Design review of a minibinder against a Vibrio DUF952 domain-containing protein

The target, which may be one domain of the full protein: MLYHLLTKDDYRKYESTEYYKPASFKNDGFIHLAYKEQVQKILDCFFVGVNEVYLLEIDINAVAQSLKDEPPAGIVDNGVLYPHLYSPLWKQAVVKTIRLVTDSAGALKANL

The 70-residue starting binder: MRRARLDTPQGRRLMRRMGFRPDAGREAFEAYFDAWLDRHGIDDPDALSDEELERAMREALEEMRARYSQ

Computed backbone of the complex, before any changes:
């Protein structure tokens, strides 16, 4: 399974489309995804100060032909590759949506 | 190896106020913000007031996040 992380506002945009493109897609040409074990790092680096995040759980088989594992963007490159999706995200490729909210210490924890 | 320009008492205090935890996310933001300062012609963030620096840091954080989730 692959994951994509959205703020509440971006999730509302996702809900209204059959093929979702984040605003960054125009410049990057791909969508940032993460494997299960990478989700917490993305929360920690990119979702600072955010109290509500939506995880889209994506069937890897539905998107496999457009995936490339590449060095991370916007975080320290430690030799770990991240999945990049070189197409819009087809809504039917999403099998589940998980809503995360901050705990009592103000942290977002992925319980995957 | 150069130290991040936010690796100062002021920078660490403001990152804490913005919601950065001690164990995660700071290094990535520090590197991004150094590039942001260069693009905006700001050599020394310590010359900024706390309010000015925090405003710059919030703008940079929103920019960094937009690339990933928007």
């Amino acid at each position: 399974m692959l994951y994509h992380l959205l703020t509440k506002d971006d999730y509302r945009k996702y809900e209204s489309t059959e093929y979702y493109k984040p605003a960054s897609f125009k410049n990057d040409g791909f969508i940032h995804l993460a494997y299960k074990e990478q989700v917490q790092k993305i929360l920690d680096c990119f979702f600072v100060g955010v109290n509500e995040v939506y995880l889209l759980e994506i069937d890897i088989n539905a998107v496999a032909q457009s995936l490339k594992d590449e060095p991370p963007a916007g975080i320290v490159d430690n030799g770990v590759l991240y999945p990049h999706l070189y197409s819009p995200l087809w809504k039917q490729a999403v099998v589940k949506t998980i809503r995360l909210v901050t705990d009592s210490a103000g942290a977002l924890k992925a319980n995957l | 190896m150069r130290r991040a320009r936010l690796d100062t008492p002021q920078g660490r205090r403001l990152m804490r106020r913005m919601g950065f935890r001690p164990d995660a996310g700071r290094e990535a933001f520090e590197a991004y913000f150094d590039a942001w300062l260069d693009r905006h012609g700001i050599d020394d963030p310590d010359a900024l007031s706390d309010e000015e620096l925090e405003r710059a840091m919030r703008e940079a954080l929103e920019e960094m996040r937009a690339r990933y989730s928007q």

The site centres on a hydrophobic stretch of the target, C45, F46, F47 and V48, where a helix gives way to a loop. Target H32 and the loop from A73 to I75 lie nearby. At the start, the binder's third helix lays L61, M64, R65 and Y68 across this surface, A28 meets it from the second helix, and loop residues F20, R21, S69 and Q70 add further contacts. All structures and binding changes here are computed, and none is confirmed by measurement.

Step 1 is M18L/A28I, and its predicted effect on binding, judged against the starting design, is an improvement. Binder L18, in the first helix, only grazes target V48 and G49, as the methionine did. I28 keeps alanine's partners, target C45 and I75, but offers them more hydrophobic surface. That is a plausible source of the gain, although the edits are not tested separately and the binder's tail also rearranges. Both are carried forward.

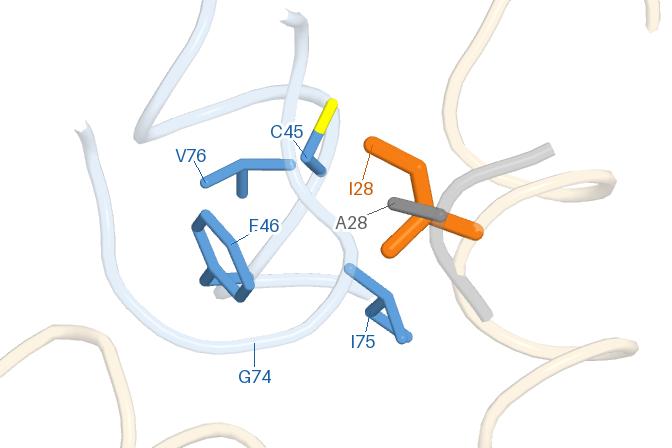
A28I beside target C45, G74 and I75, with the old side chain gray, the new one orange and target residues blue. Each close-up shows one of several predicted models, with close polar atoms joined by dashes; only those that persist from model to model count as bonds in the text.

Step 2 is Y68R, and the computed verdict is that it destabilizes binding relative to the best design so far. The tyrosine lies against target F46, A73 and G74. Arginine hydrogen-bonds to target H32 and touches I42 and F46, but leaves the A73 loop, while binder R65 and S69 lose their packing against F46. The new bond apparently does not repay the loss of an aromatic ring, so Y68 stays.

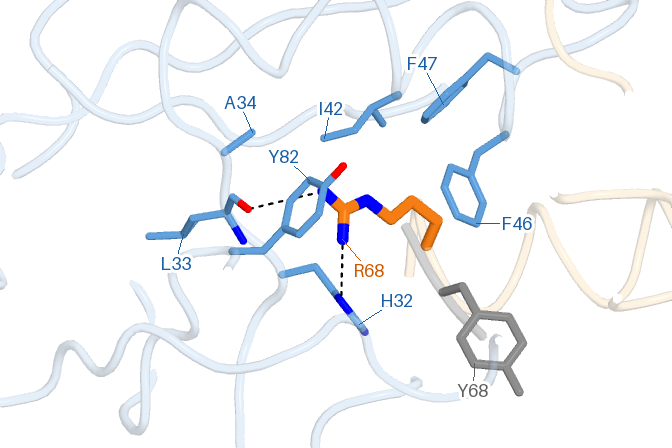
Y68R among target H32, I42, F46 and F47.

In step 3, the model says R65L/Y68N greatly weakens the interface. Binder R65 had been hydrogen-bonding to the backbone of target F46 and V48, which a leucine side chain cannot do, and asparagine lacks the broad ring that Y68 sets against F46. The variant cannot be placed reliably on the target. Either loss could be responsible, and neither edit is kept.

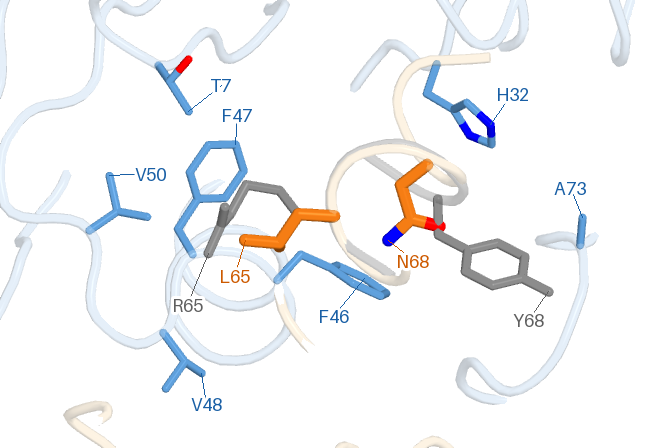
R65L/Y68N laid onto the earlier design's pose, near target H32, F46, F47 and V48.

With I28A/Q70P in step 4, the predicted interaction is undermined. Alanine gives up bulk against target C45 and I75. At the binder's end, Q70 had rested on target P22 and shared a backbone hydrogen bond with H32, and proline both restricts the backbone and removes its amide hydrogen. No dependable pose emerges to check either explanation, and the pair is dropped.

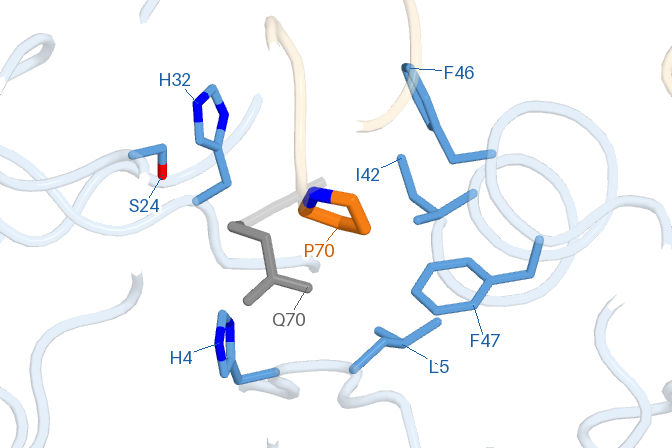
Q70P near target H4, L5, S24 and H32.

Step 5 evaluates L61V/R67E, and the result is expected to bind more loosely than the best design so far. Both edits are in the third helix. The shorter V61 still reaches target V48, while E67, like the arginine, only skirts target D28 and H32. A negative charge near D28 may be unfavorable, and binder Y68 also slips away from target A73 and G74. Neither edit is retained.

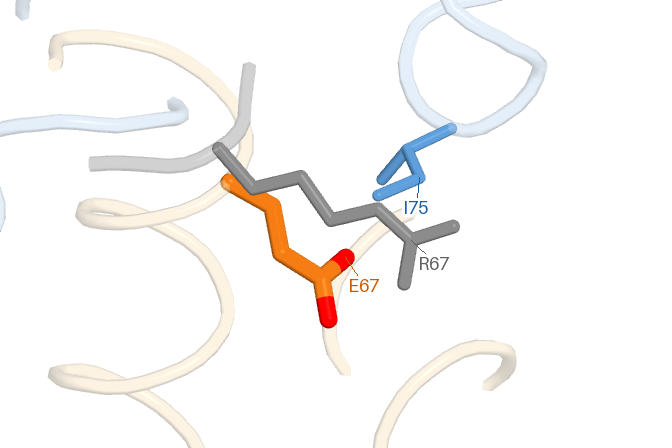
R67E with target I75.

The predicted effect of L18R/R65E, step 6, is a large reduction in binding. The first edit puts a charge near hydrophobic target V48. The second replaces arginine's hydrogen-bond donors with a carboxylate, which cannot donate to the target's backbone carbonyls. Both could hurt, but the variant has no trustworthy placement to inspect, and it is set aside.

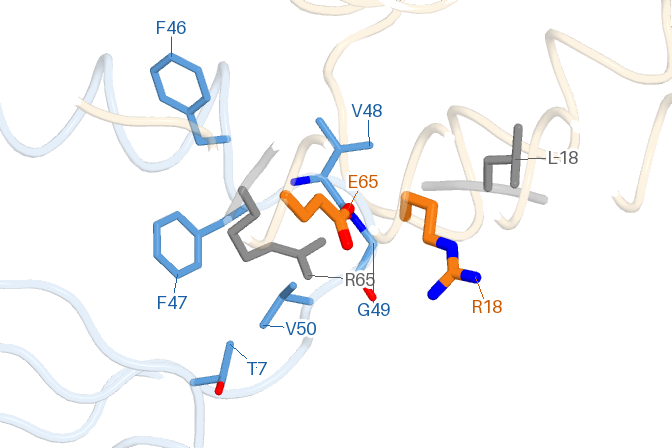
L18R/R65E laid onto the earlier design's pose, beside target F46, V48 and G49.

Step 7 is Q10K/F20Y, and the computed verdict is that it stabilizes binding. Binder position 10, in the first helix, has no lasting target contact with either residue. Y20 keeps the ring against target V48, extends to C45 and hydrogen-bonds to that residue's backbone, although binder R21 loses its salt bridge to target D44. The new bond may help, but an indirect effect of K10 cannot be excluded. Both edits go forward.

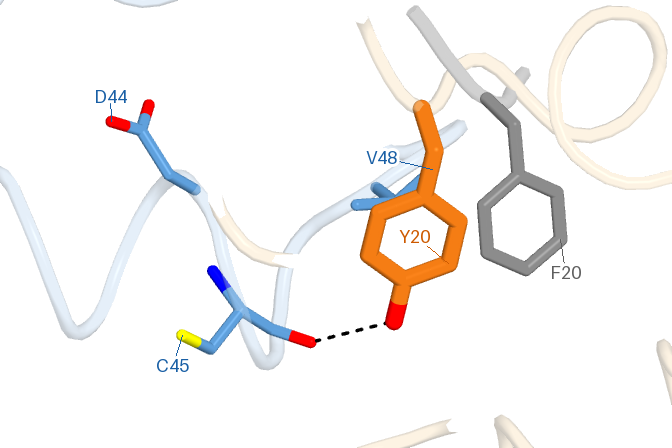
F20Y beside target D44, C45 and V48.

For step 8, the model says M64I/Q70L weakens the interface severely. Binder M64 had leaned on target F46, and a branched isoleucine may fit there less well than flexible methionine. Q70 had been hydrogen-bonding to the backbone of target L5, which leucine's side chain cannot do. The new contacts are unknown because the pose is uncertain, and both edits are discarded.

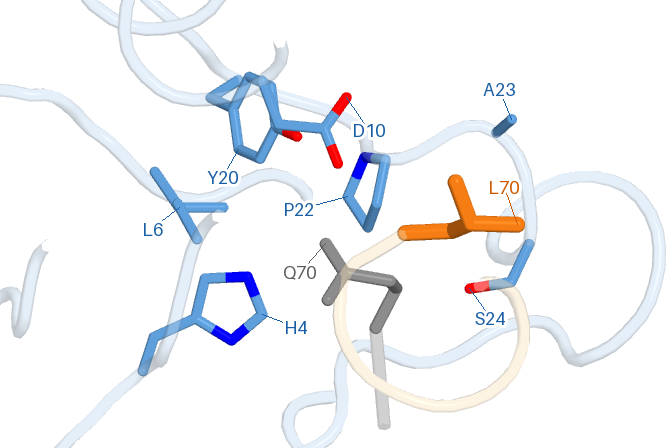
Q70L among target L6, D10, P22 and A23.

With Y68L in step 9, the modelled interaction is badly undermined. Leucine touches target H32 and F46 but lacks tyrosine's contact with A73 and its backbone hydrogen bond to H32. Binder R65 and S69 again lose their packing against target F46, and Q70 loses its bond to target L5. Hydrophobicity alone seems insufficient here, and the tyrosine, which may help seat its neighbors, stays.

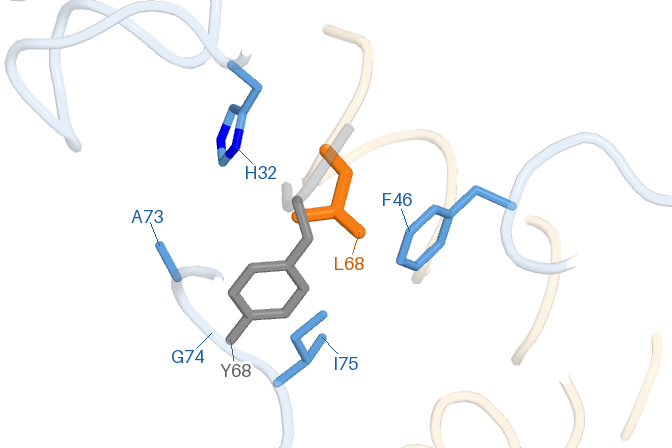
Y68L beside target H32, F46, A73 and G74.

Step 10 evaluates P22S, which gives a binder predicted to be tighter than the best design so far. This binder loop position has no persistent target contact before or after. Elsewhere, I28 gains target G74, and binder Y20 loses its hydrogen bond to target C45. Removing proline may let the loop settle differently, but the contacts do not clearly explain the gain. S22 is kept.

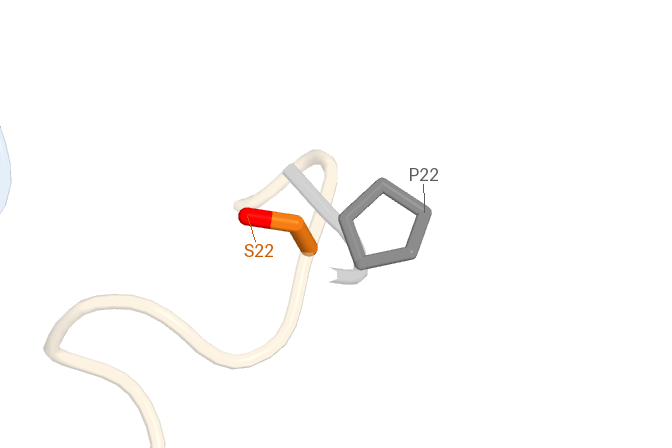
P22S, with no target residue close enough to be drawn.

In step 11, the predicted effect of I28R is a large reduction in binding. Isoleucine had fitted against target C45, G74 and I75, a largely nonpolar patch. With arginine, no credible pose is found, which suggests that the patch cannot accommodate a long, charged side chain. I28 remains.

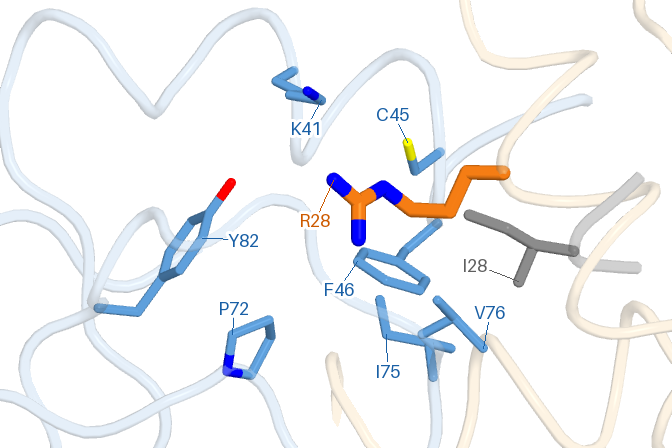
I28R near target K41, C45, F46 and I75.

Step 12 is L18R/R67K, and it is computed to be strongly destabilizing for binding. R18 only brushes target V48, while K67 gains a hydrogen bond to target H32 through its backbone. The binder shifts, so that Y68 loses its own bond to H32 and its contact with target A73, and I28 leaves target G74. That displacement may explain the loss, though it cannot be assigned to one edit. Neither is kept.

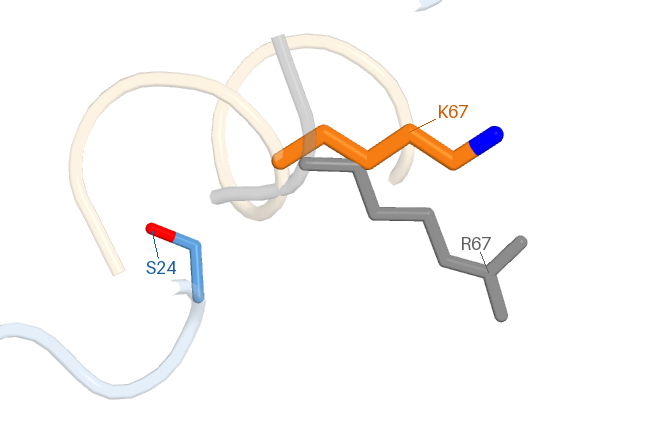
R67K with target S24.

The model says L61V/R65K, step 13, also weakens the interface greatly. V61 no longer holds contact with target V48. Where R65 lay along target F46 and F47 and bonded to the F46 backbone, K65 engages V48 instead, and the binder moves. Positive charge alone may not replace arginine's reach and flat guanidinium group, although the valine could contribute too. Both edits are dropped.

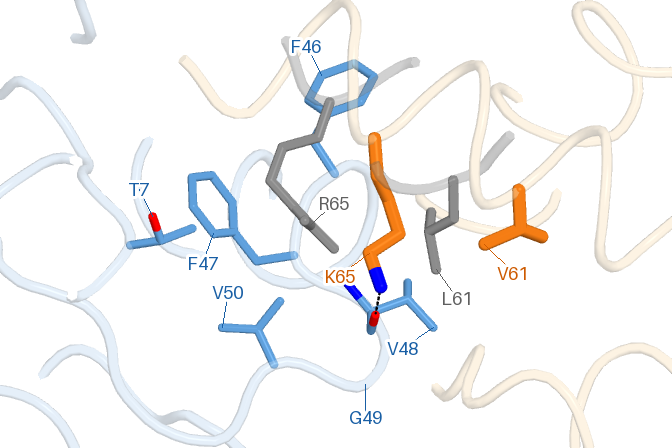
L61V/R65K beside target F46, F47, V48 and V50.

With L18I/Y68W in step 14, the predicted interaction is undermined. I18 stays at the fringe, like leucine. The larger W68 reaches target H32, I42, F46, F47, I75 and Y82, but gives up A73, G74 and the backbone bond to H32, while binder I28 leaves target C45 and G74. The wider contact seems to come at the expense of the existing fit, and the variant is not retained.

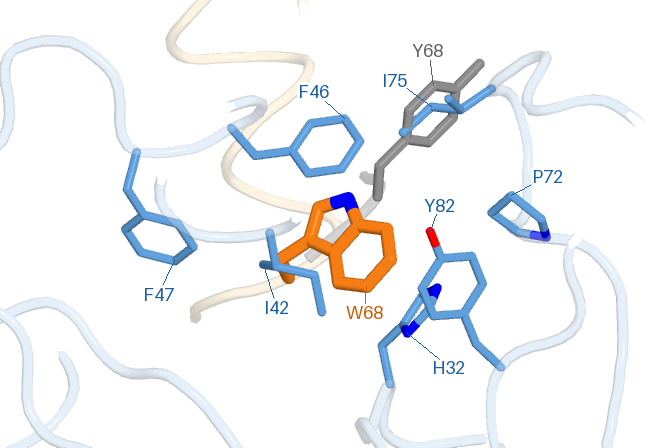
Y68W, with the old binder laid onto the new pose, among target H32, F46, I75 and Y82.

Step 15 evaluates Y20F/E30A/W36Y/A56L, and the result is expected to bind more tightly than the best design so far. Binder F20 rests on target V48 just as the tyrosine did, so the hydroxyl appears dispensable. The other edits, in the second and third helices, make no sustained target contact and might act through the binder's own fold. R21 gains contact with target A107, but the contacts do not single out a cause. All four edits are kept.

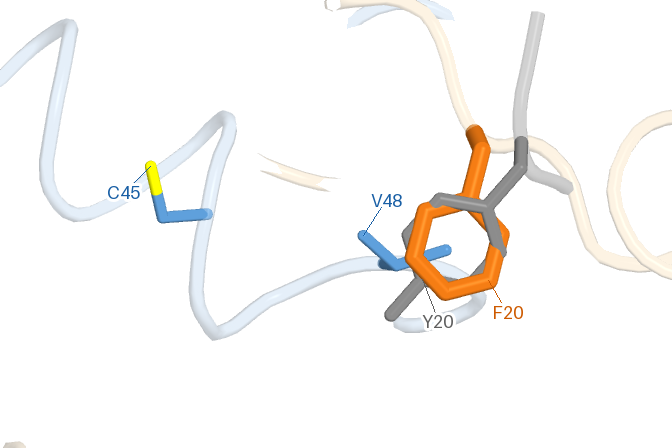
Y20F beside target C45 and V48.

The predicted effect of R21Q/I28T/M64A/A66K, step 16, is a large reduction in binding. Q21 preserves the hydrogen bond to the backbone of target A105. The more polar T28 touches target K41 and C45 but loses G74 and I75, A64 offers target F46 less surface, and K66 loses alanine's backbone bond to target S24. Binder Y68 also loses its bond to target H32 and its hold on the A73 loop. Several losses probably add up, and none of the edits is kept.

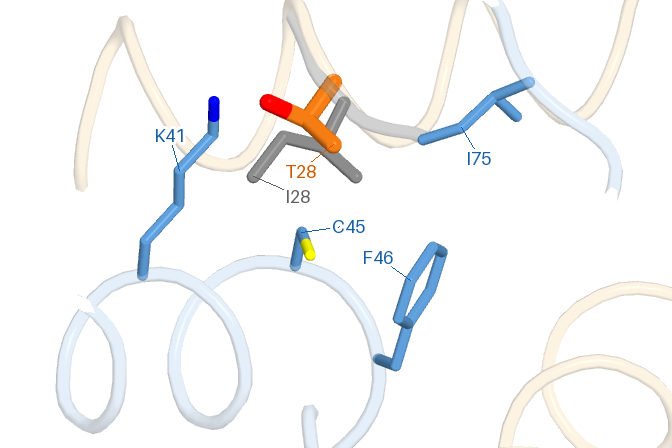
I28T, with the old binder laid onto the new pose, near target K41, C45 and I75.

With R67P in step 17, the modelled interaction is severely undermined. Arginine had only passed close to target D28 and H32, whereas proline presses against H32. Next door, binder Y68 loses target G74 and its backbone bond to H32, and S69 leaves target F46. Proline probably distorts the end of the third helix, so even a marginal position can disturb its neighbors. R67 stays.

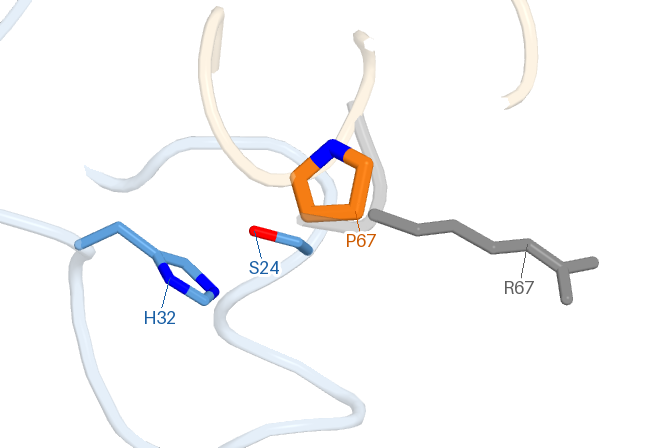
R67P near target S24 and H32.

The best design overall comes from step 15 and is predicted to bind far better than the start. It carries Q10K/M18L/P22S/A28I/E30A/W36Y/A56L, with position 20 back at phenylalanine.

Its sequence: MRRARLDTPKGRRLMRRLGFRSDAGREIFAAYFDAYLDRHGIDDPDALSDEELERLMREALEEMRARYSQ

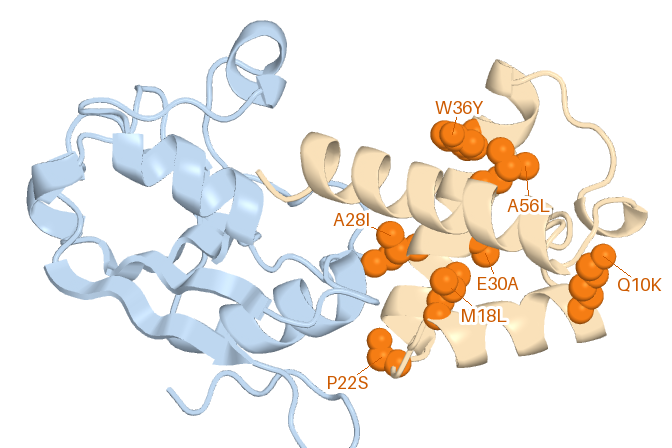
The whole final complex, with the target pale blue, the binder pale orange and side chains that differ from the start as orange spheres.

The predictions favor a binder that surrounds target F46 with M64, R65, Y68 and S69. Tyrosine at binder position 68 is especially well supported, spanning target F46 and the A73 loop while its backbone bonds to H32. Position 28 does best with a nonpolar side chain such as isoleucine against target C45, G74 and I75, and either phenylalanine or tyrosine at position 20 covers target V48. Methionine at 64, arginine at 65 and glutamine at 70 also appear preferred, the last two bonding to the target backbone, though that evidence comes only from combined edits.

The predictions disfavor arginine at binder position 28, arginine or leucine at 68, and proline at 67. Less certainly, they also count against arginine at 18, valine at 61 and tryptophan at 68. They favor preserving the arrangement around target F46 and H32 over simply adding contacts, and they leave room for gains at positions away from the interface, such as binder residue 22.